Designing a minibinder against the acetyltransferase YdaF

A phenylalanine near the N terminus is the centrepiece of this site on YdaF, a ribosomal N-acetyltransferase from Staphylococcaceae. The starting design, a 66-residue minibinder, surrounds its ring with side chains from two strands and a helix. Every structure here is a model, and every effect on binding is judged from the predicted interface rather than measured.

Target sequence: MDFFYFPVDEDIKLAQPETFMAEPLFQVIEQDRAFLSTYLPFIDHTLTVEDELNFIKLMLKKQAAGEHRLFVIYYRDQVVGTIDIQQIDLENKKAFVGYWLQSKYNGLGIIARCLHKICDFAFNTLDLNKLSLHINTKNKASQKVAERANFRFVGTDKDESFERGQFEDFHRYALLKHEFNTETSL

Starting binder sequence: MKLKVKFEFENLEDENGEPYAEVTFFFEEEIGNKMEADHRFDRSPTEDEVEEKAEEVKKRLEELLS

That phenylalanine is the target's F4. Beside it, the binder's fourth strand makes a backbone hydrogen bond with target Y5. Each round makes one or more substitutions in the running best, which at first is the starting design.

1. What does N33L/A37L, in the binder's fourth strand, do? The predicted effect is positive. Binder N33 only grazes target F6, R69, F121 and T125, whereas L33 rests against F6 and F121. Binder A37 meets only target F4, while L37 also reaches D2 and F3. Fuller nonpolar contact with these aromatic residues probably helps, though this round cannot divide the credit. Both substitutions are carried forward.

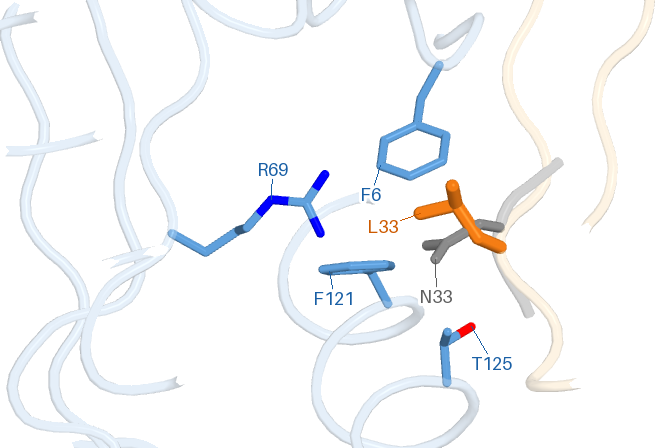
Binder substitution N33L with target F6, R69, F121 and T125, showing the old side chain in gray, the new one in orange and the target's residues in blue. Here and below, any dashes link polar atoms that lie close in one sampled model; a bond that most other predictions lack is treated as absent in the text.

2. How does D38Y, on the same strand, fare? The variant is predicted to bind more weakly. Binder D38 lies against target Y5, hydrogen-bonds to it and forms a salt bridge with target K13. The tyrosine merely brushes target D2, F3 and Y5, and binder M35, R60 and L64 lose contacts too. A short, negatively charged side chain seems to suit this spot beside a lysine, and D38 stays.

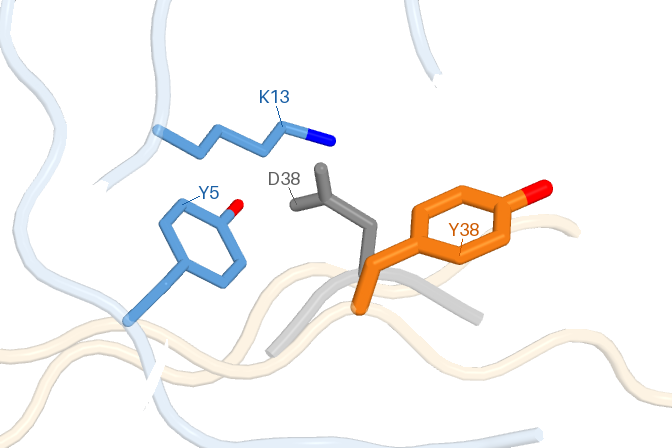
Binder substitution D38Y with target Y5 and K13.

3. What follows from L37S/H39V, on either side of binder D38? The predicted effect is strongly negative. Binder S37 still touches target F4 and hydrogen-bonds to the backbone of F3, but gives up leucine's broader contact with D2 and F3. Binder V39 lies against target D2 without the hydrogen bond that histidine makes. Either change could contribute, and the pair is dropped.

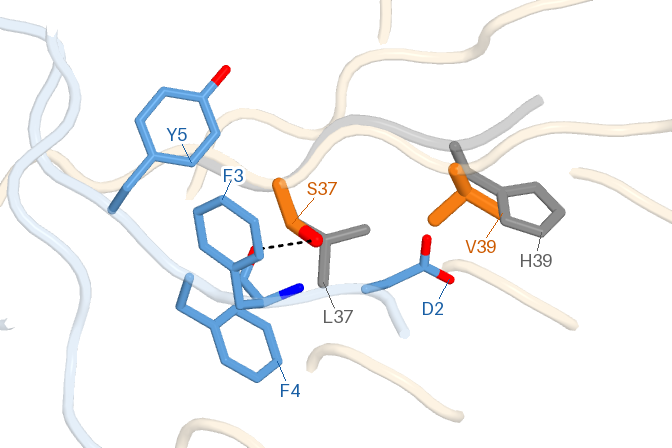
Binder substitutions L37S/H39V with target D2, F3, F4 and Y5.

4. Does L33S make a difference? Predicted binding is about the same. The binder's serine keeps the contact with target F6 and loses the one with F121, which suggests that covering F121 from this position adds little. The running best retains L33.

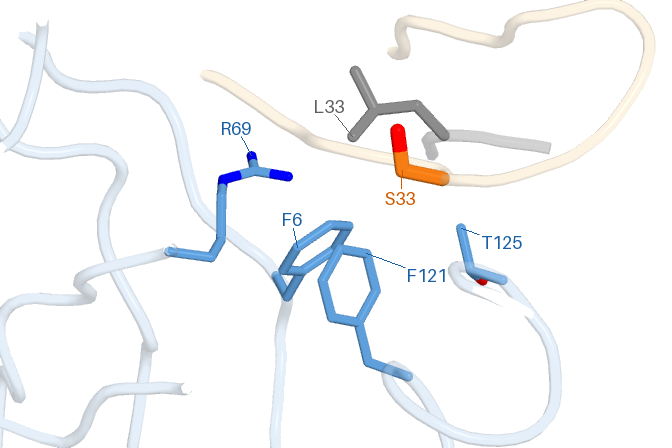
Binder substitution L33S with target F6, R69, F121 and T125.

5. What about L3V, in the binder's first strand? This design is predicted to bind more tightly. Neither leucine nor valine has any steady contact with the target here, although a salt bridge appears elsewhere, between binder E29 and target R69. Valine favors strands and might subtly adjust the binder's sheet, but local contacts do not explain the gain. V3 joins the running best.

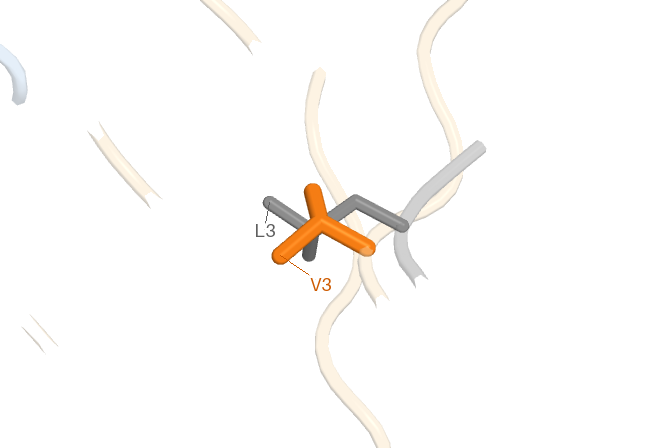
Binder substitution L3V, with no target residue near enough to be drawn.

6. How does the binder's helix respond to R60A/L61F? The predicted effect is negative. Binder R60 lies against target F4, hydrogen-bonds to the backbone of D2 and forms a salt bridge with E18, whereas alanine keeps only the F4 contact. Binder F61 meets target F4, as leucine does. Binder L64 shifts from target E18 to Q16, binder V57 leaves target F4, and binder E29 loses its salt bridge. Losing arginine's polar links is a plausible cause, but the larger ring at 61 may share the blame. Neither substitution is kept.

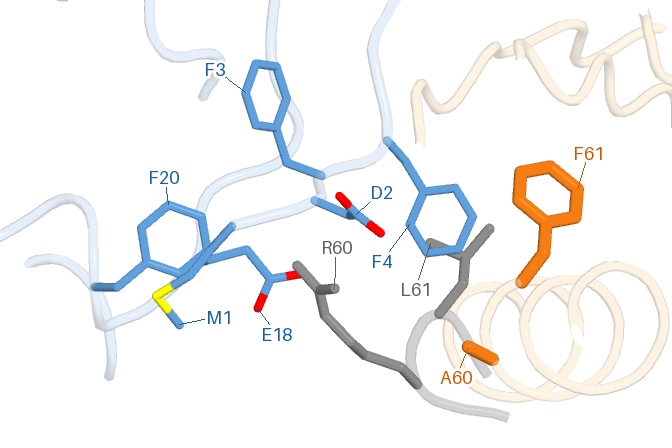
Binder substitutions R60A/L61F with target M1, D2, F3, F4, E18 and F20.

7. What happens with D38M/R60W, which changes strand and helix together? The variant is predicted to bind much more weakly. Binder M38 only skims target D2 and Y5, without aspartate's hydrogen bond to Y5 or salt bridge to K13. Binder W60 rests on target D2 and F4 but lacks arginine's links to the D2 backbone and E18. The surrounding contacts shift as in round 6, and binder K53 gains a salt bridge with target D2. Removing both charged anchors probably outweighs that gain, and the running best stands.

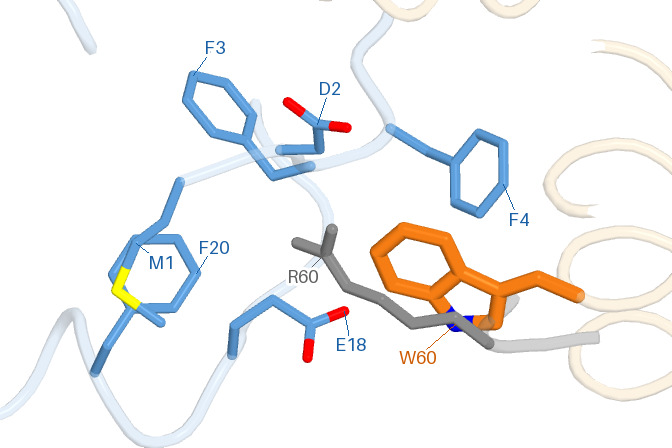
Binder substitution R60W with target M1, D2, F3, F4, E18 and F20.

8. What does an aromatic ring do in the fourth strand, as L37F? Its predicted effect is negative. Binder F37 touches the same target residues as leucine, D2, F3 and F4, so the contacts alone do not explain the result. The larger, more rigid ring may fit this space less comfortably. L37 remains.

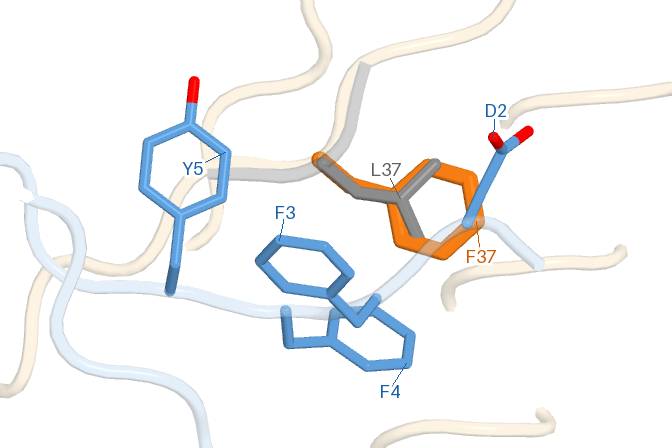
Binder substitution L37F with target D2, F3, F4 and Y5.

9. How does L33R/L37Q compare? It is predicted to bind more weakly. Binder R33 has only a glancing contact with target F6 and none with F121. Binder Q37 still reaches target D2, F3 and F4, but places a polar amide beside aromatic rings, which may be unfavorable. Binder E29 also loses its salt bridge, and binder R60 its hydrogen bond to the target backbone. The two substitutions cannot be judged separately, and both are set aside.

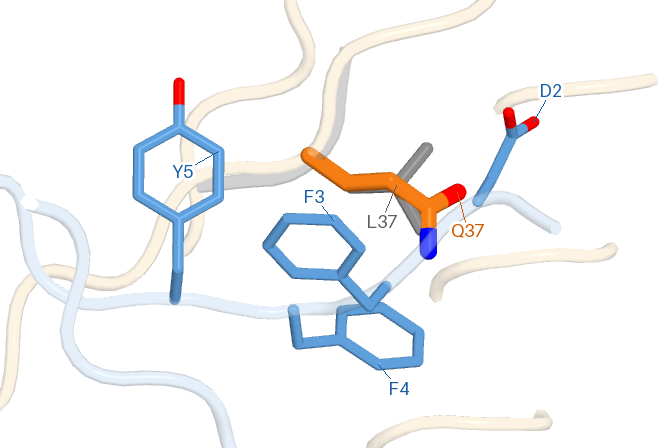
Binder substitution L37Q with target D2, F3, F4 and Y5.

10. What comes of removing a charge with E36Q? The predicted effect is neutral. Like glutamate, the binder's glutamine pairs backbone to backbone with target Y5, makes a further hydrogen bond to it, and sits against Y5 and P7. These fourth-strand contacts apparently do not need a negative charge. The running best is unchanged.

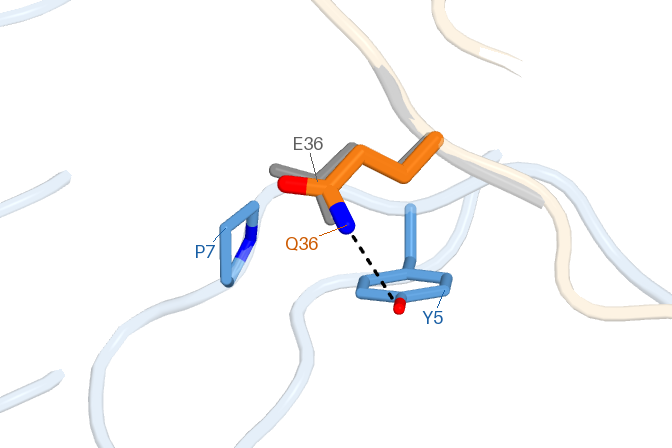
Binder substitution E36Q with target Y5 and P7.

11. Where does K34I/L64Y lead? The predicted effect is strongly negative. Binder position 34 hardly reaches target F6 with either side chain. On the helix, binder Y64 keeps leucine's contacts with target F4 and E18, adds Q16 and L60, and hydrogen-bonds with E18 and Q63. Meanwhile, binder E29 loses its salt bridge and binder R60 its hydrogen bond to target D2. The bulky tyrosine might displace the helix, though I34 cannot be cleared. The pair is discarded, a reminder that extra contacts at one position need not improve the whole interface.

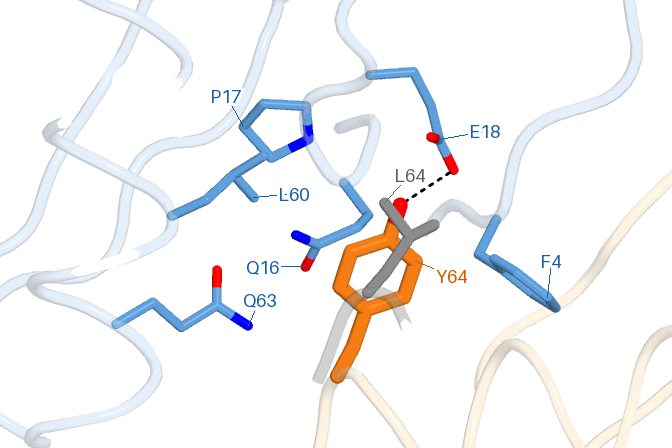
Binder substitution L64Y with target F4, Q16, P17, E18, L60 and Q63.

12. What is the result of L33N/E36Q? Predicted binding hardly moves. Binder N33 meets target F6 and F121 as leucine does, and binder Q36 preserves the contacts with target Y5 and P7. The salt bridge from binder E29 to target R69 disappears without evident cost, so it is probably not essential. This pair is not adopted.

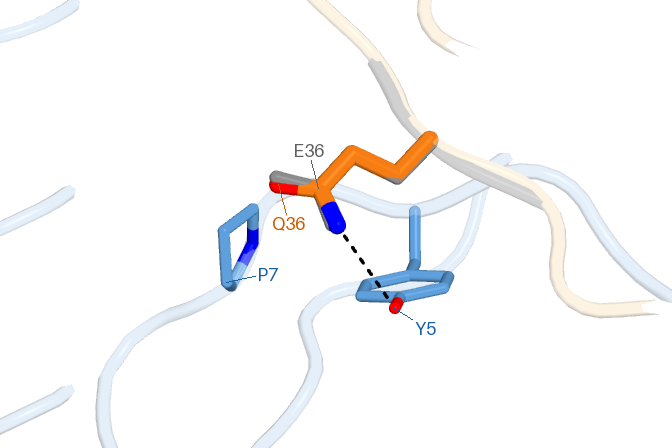
Binder substitution E36Q beside target Y5 and P7.

13. And what of E36Q/V57L? The design is predicted to bind more tightly. Binder Q36 again keeps glutamate's contacts, while L57 in the binder's helix touches target F4, as valine does. Because E36Q alone is neutral in round 10, V57L is the likely source of the gain, perhaps because the longer leucine fits more snugly against the ring. Both substitutions enter the running best.

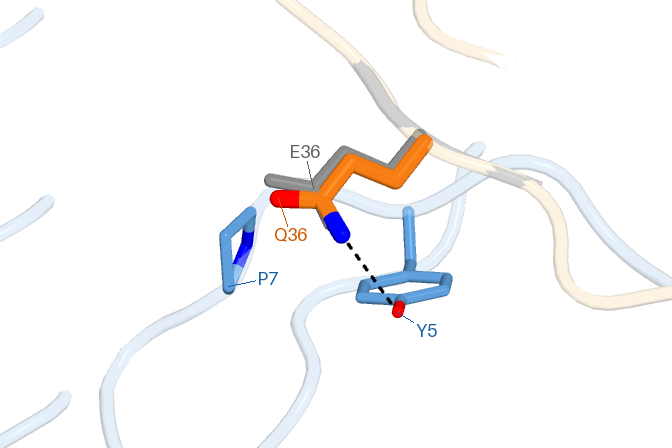
Binder substitution E36Q, drawn with target Y5 and P7.

14. Does L33N matter on its own? Its predicted effect is negligible. In the running best, binder L33 touches target F6, F71 and F121. Asparagine keeps F6 and F121, and binder M35 picks up a contact with target F6. This tolerance suggests that the gain in round 1 comes mainly from A37L. L33 stays in place.

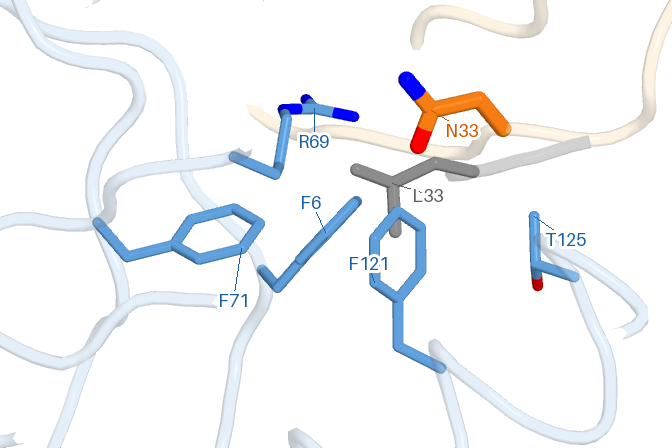
Binder substitution L33N with target F6, R69, F71, F121 and T125.

15. How does L37S/L61K turn out? It is predicted to bind about as tightly as the running best. Binder S37 again trades leucine's wider contact for a hydrogen bond to the backbone of target F3, while still touching F4. Binder K61 keeps leucine's contact with target F4 but brings its positive charge near target R69. New contacts may compensate: binder M35 reaches target F71, and binder H39 and K53 engage target D2, the lysine through a salt bridge. Since serine is tolerated here, H39V may account for much of the loss in round 3, although the surrounding sequence differs. Neither substitution is carried forward.

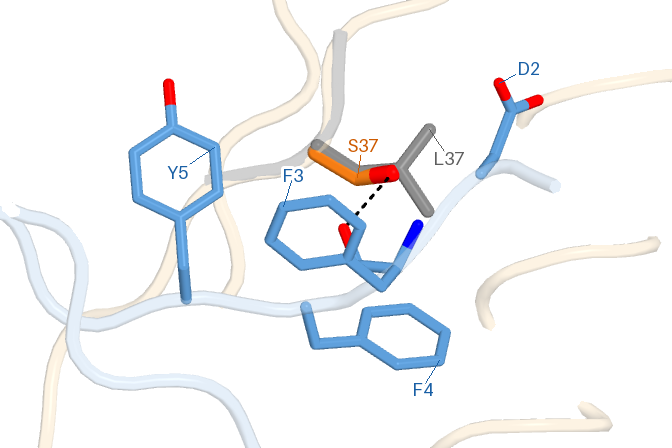
Binder substitution L37S with target D2, F3, F4 and Y5.

16. What does K34M/L64Q bring? There is no clear change in predicted binding. Binder M34, like lysine, only grazes target Y5 and F6, and adds a light touch on P7. Binder Q64 keeps leucine's contact with target E18 but loses F4 and L60, suggesting that those contacts are dispensable at this end of the helix. The running best holds.

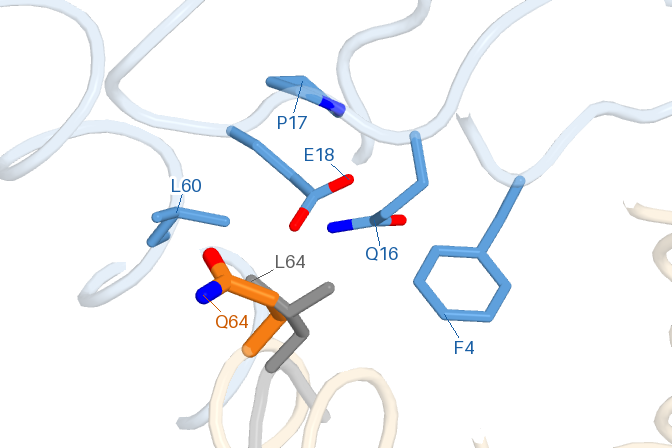
Binder substitution L64Q with target F4, Q16, P17, E18 and L60.

The best design overall is the one from round 13, which differs from the start by L3V/N33L/E36Q/A37L/V57L. It is predicted to bind much more tightly than the starting design, and its interface is modelled with confidence.

Final binder sequence: MKVKVKFEFENLEDENGEPYAEVTFFFEEEIGLKMQLDHRFDRSPTEDEVEEKAEELKKRLEELLS

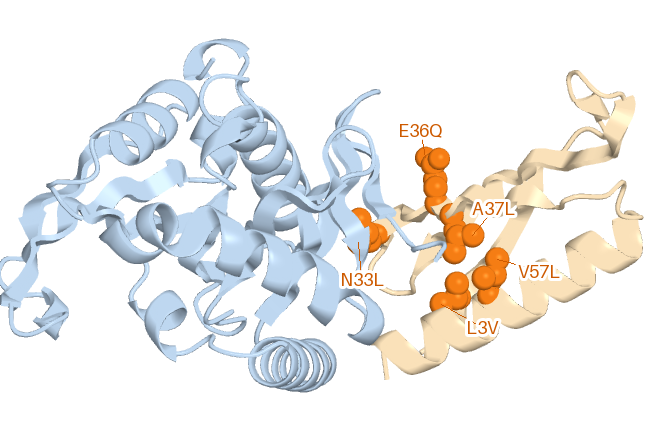
The whole final complex, with the target in pale blue, the binder in pale orange and the side chains that differ from the start as orange spheres.

The predictions favor a binder that encloses target F4 in mostly nonpolar side chains, here binder F27, L37, L57, L61 and L64. Leucine appears preferable to valine at 57, and to alanine or phenylalanine at 37, although serine at 37 is tolerated in one combination. Away from the interface, valine is favored over leucine at binder position 3.

Around this core, the predictions favor keeping the polar anchors: binder D38 for target Y5 and K13, binder R60 for target E18 and the D2 backbone, and probably binder H39 for target D2. Of these, only D38 is tested alone. Binder position 36 pairs with the backbone of target Y5 as either glutamate or glutamine, and binder position 33 accepts leucine, asparagine or serine beside target F6.

The changes to avoid, by these predictions, are large uncharged side chains at binder position 38 and phenylalanine at 37. Replacing binder H39 or R60, placing aromatic rings at 61 or 64, and combining R33 with Q37 also look unfavorable, though that evidence comes only from paired substitutions.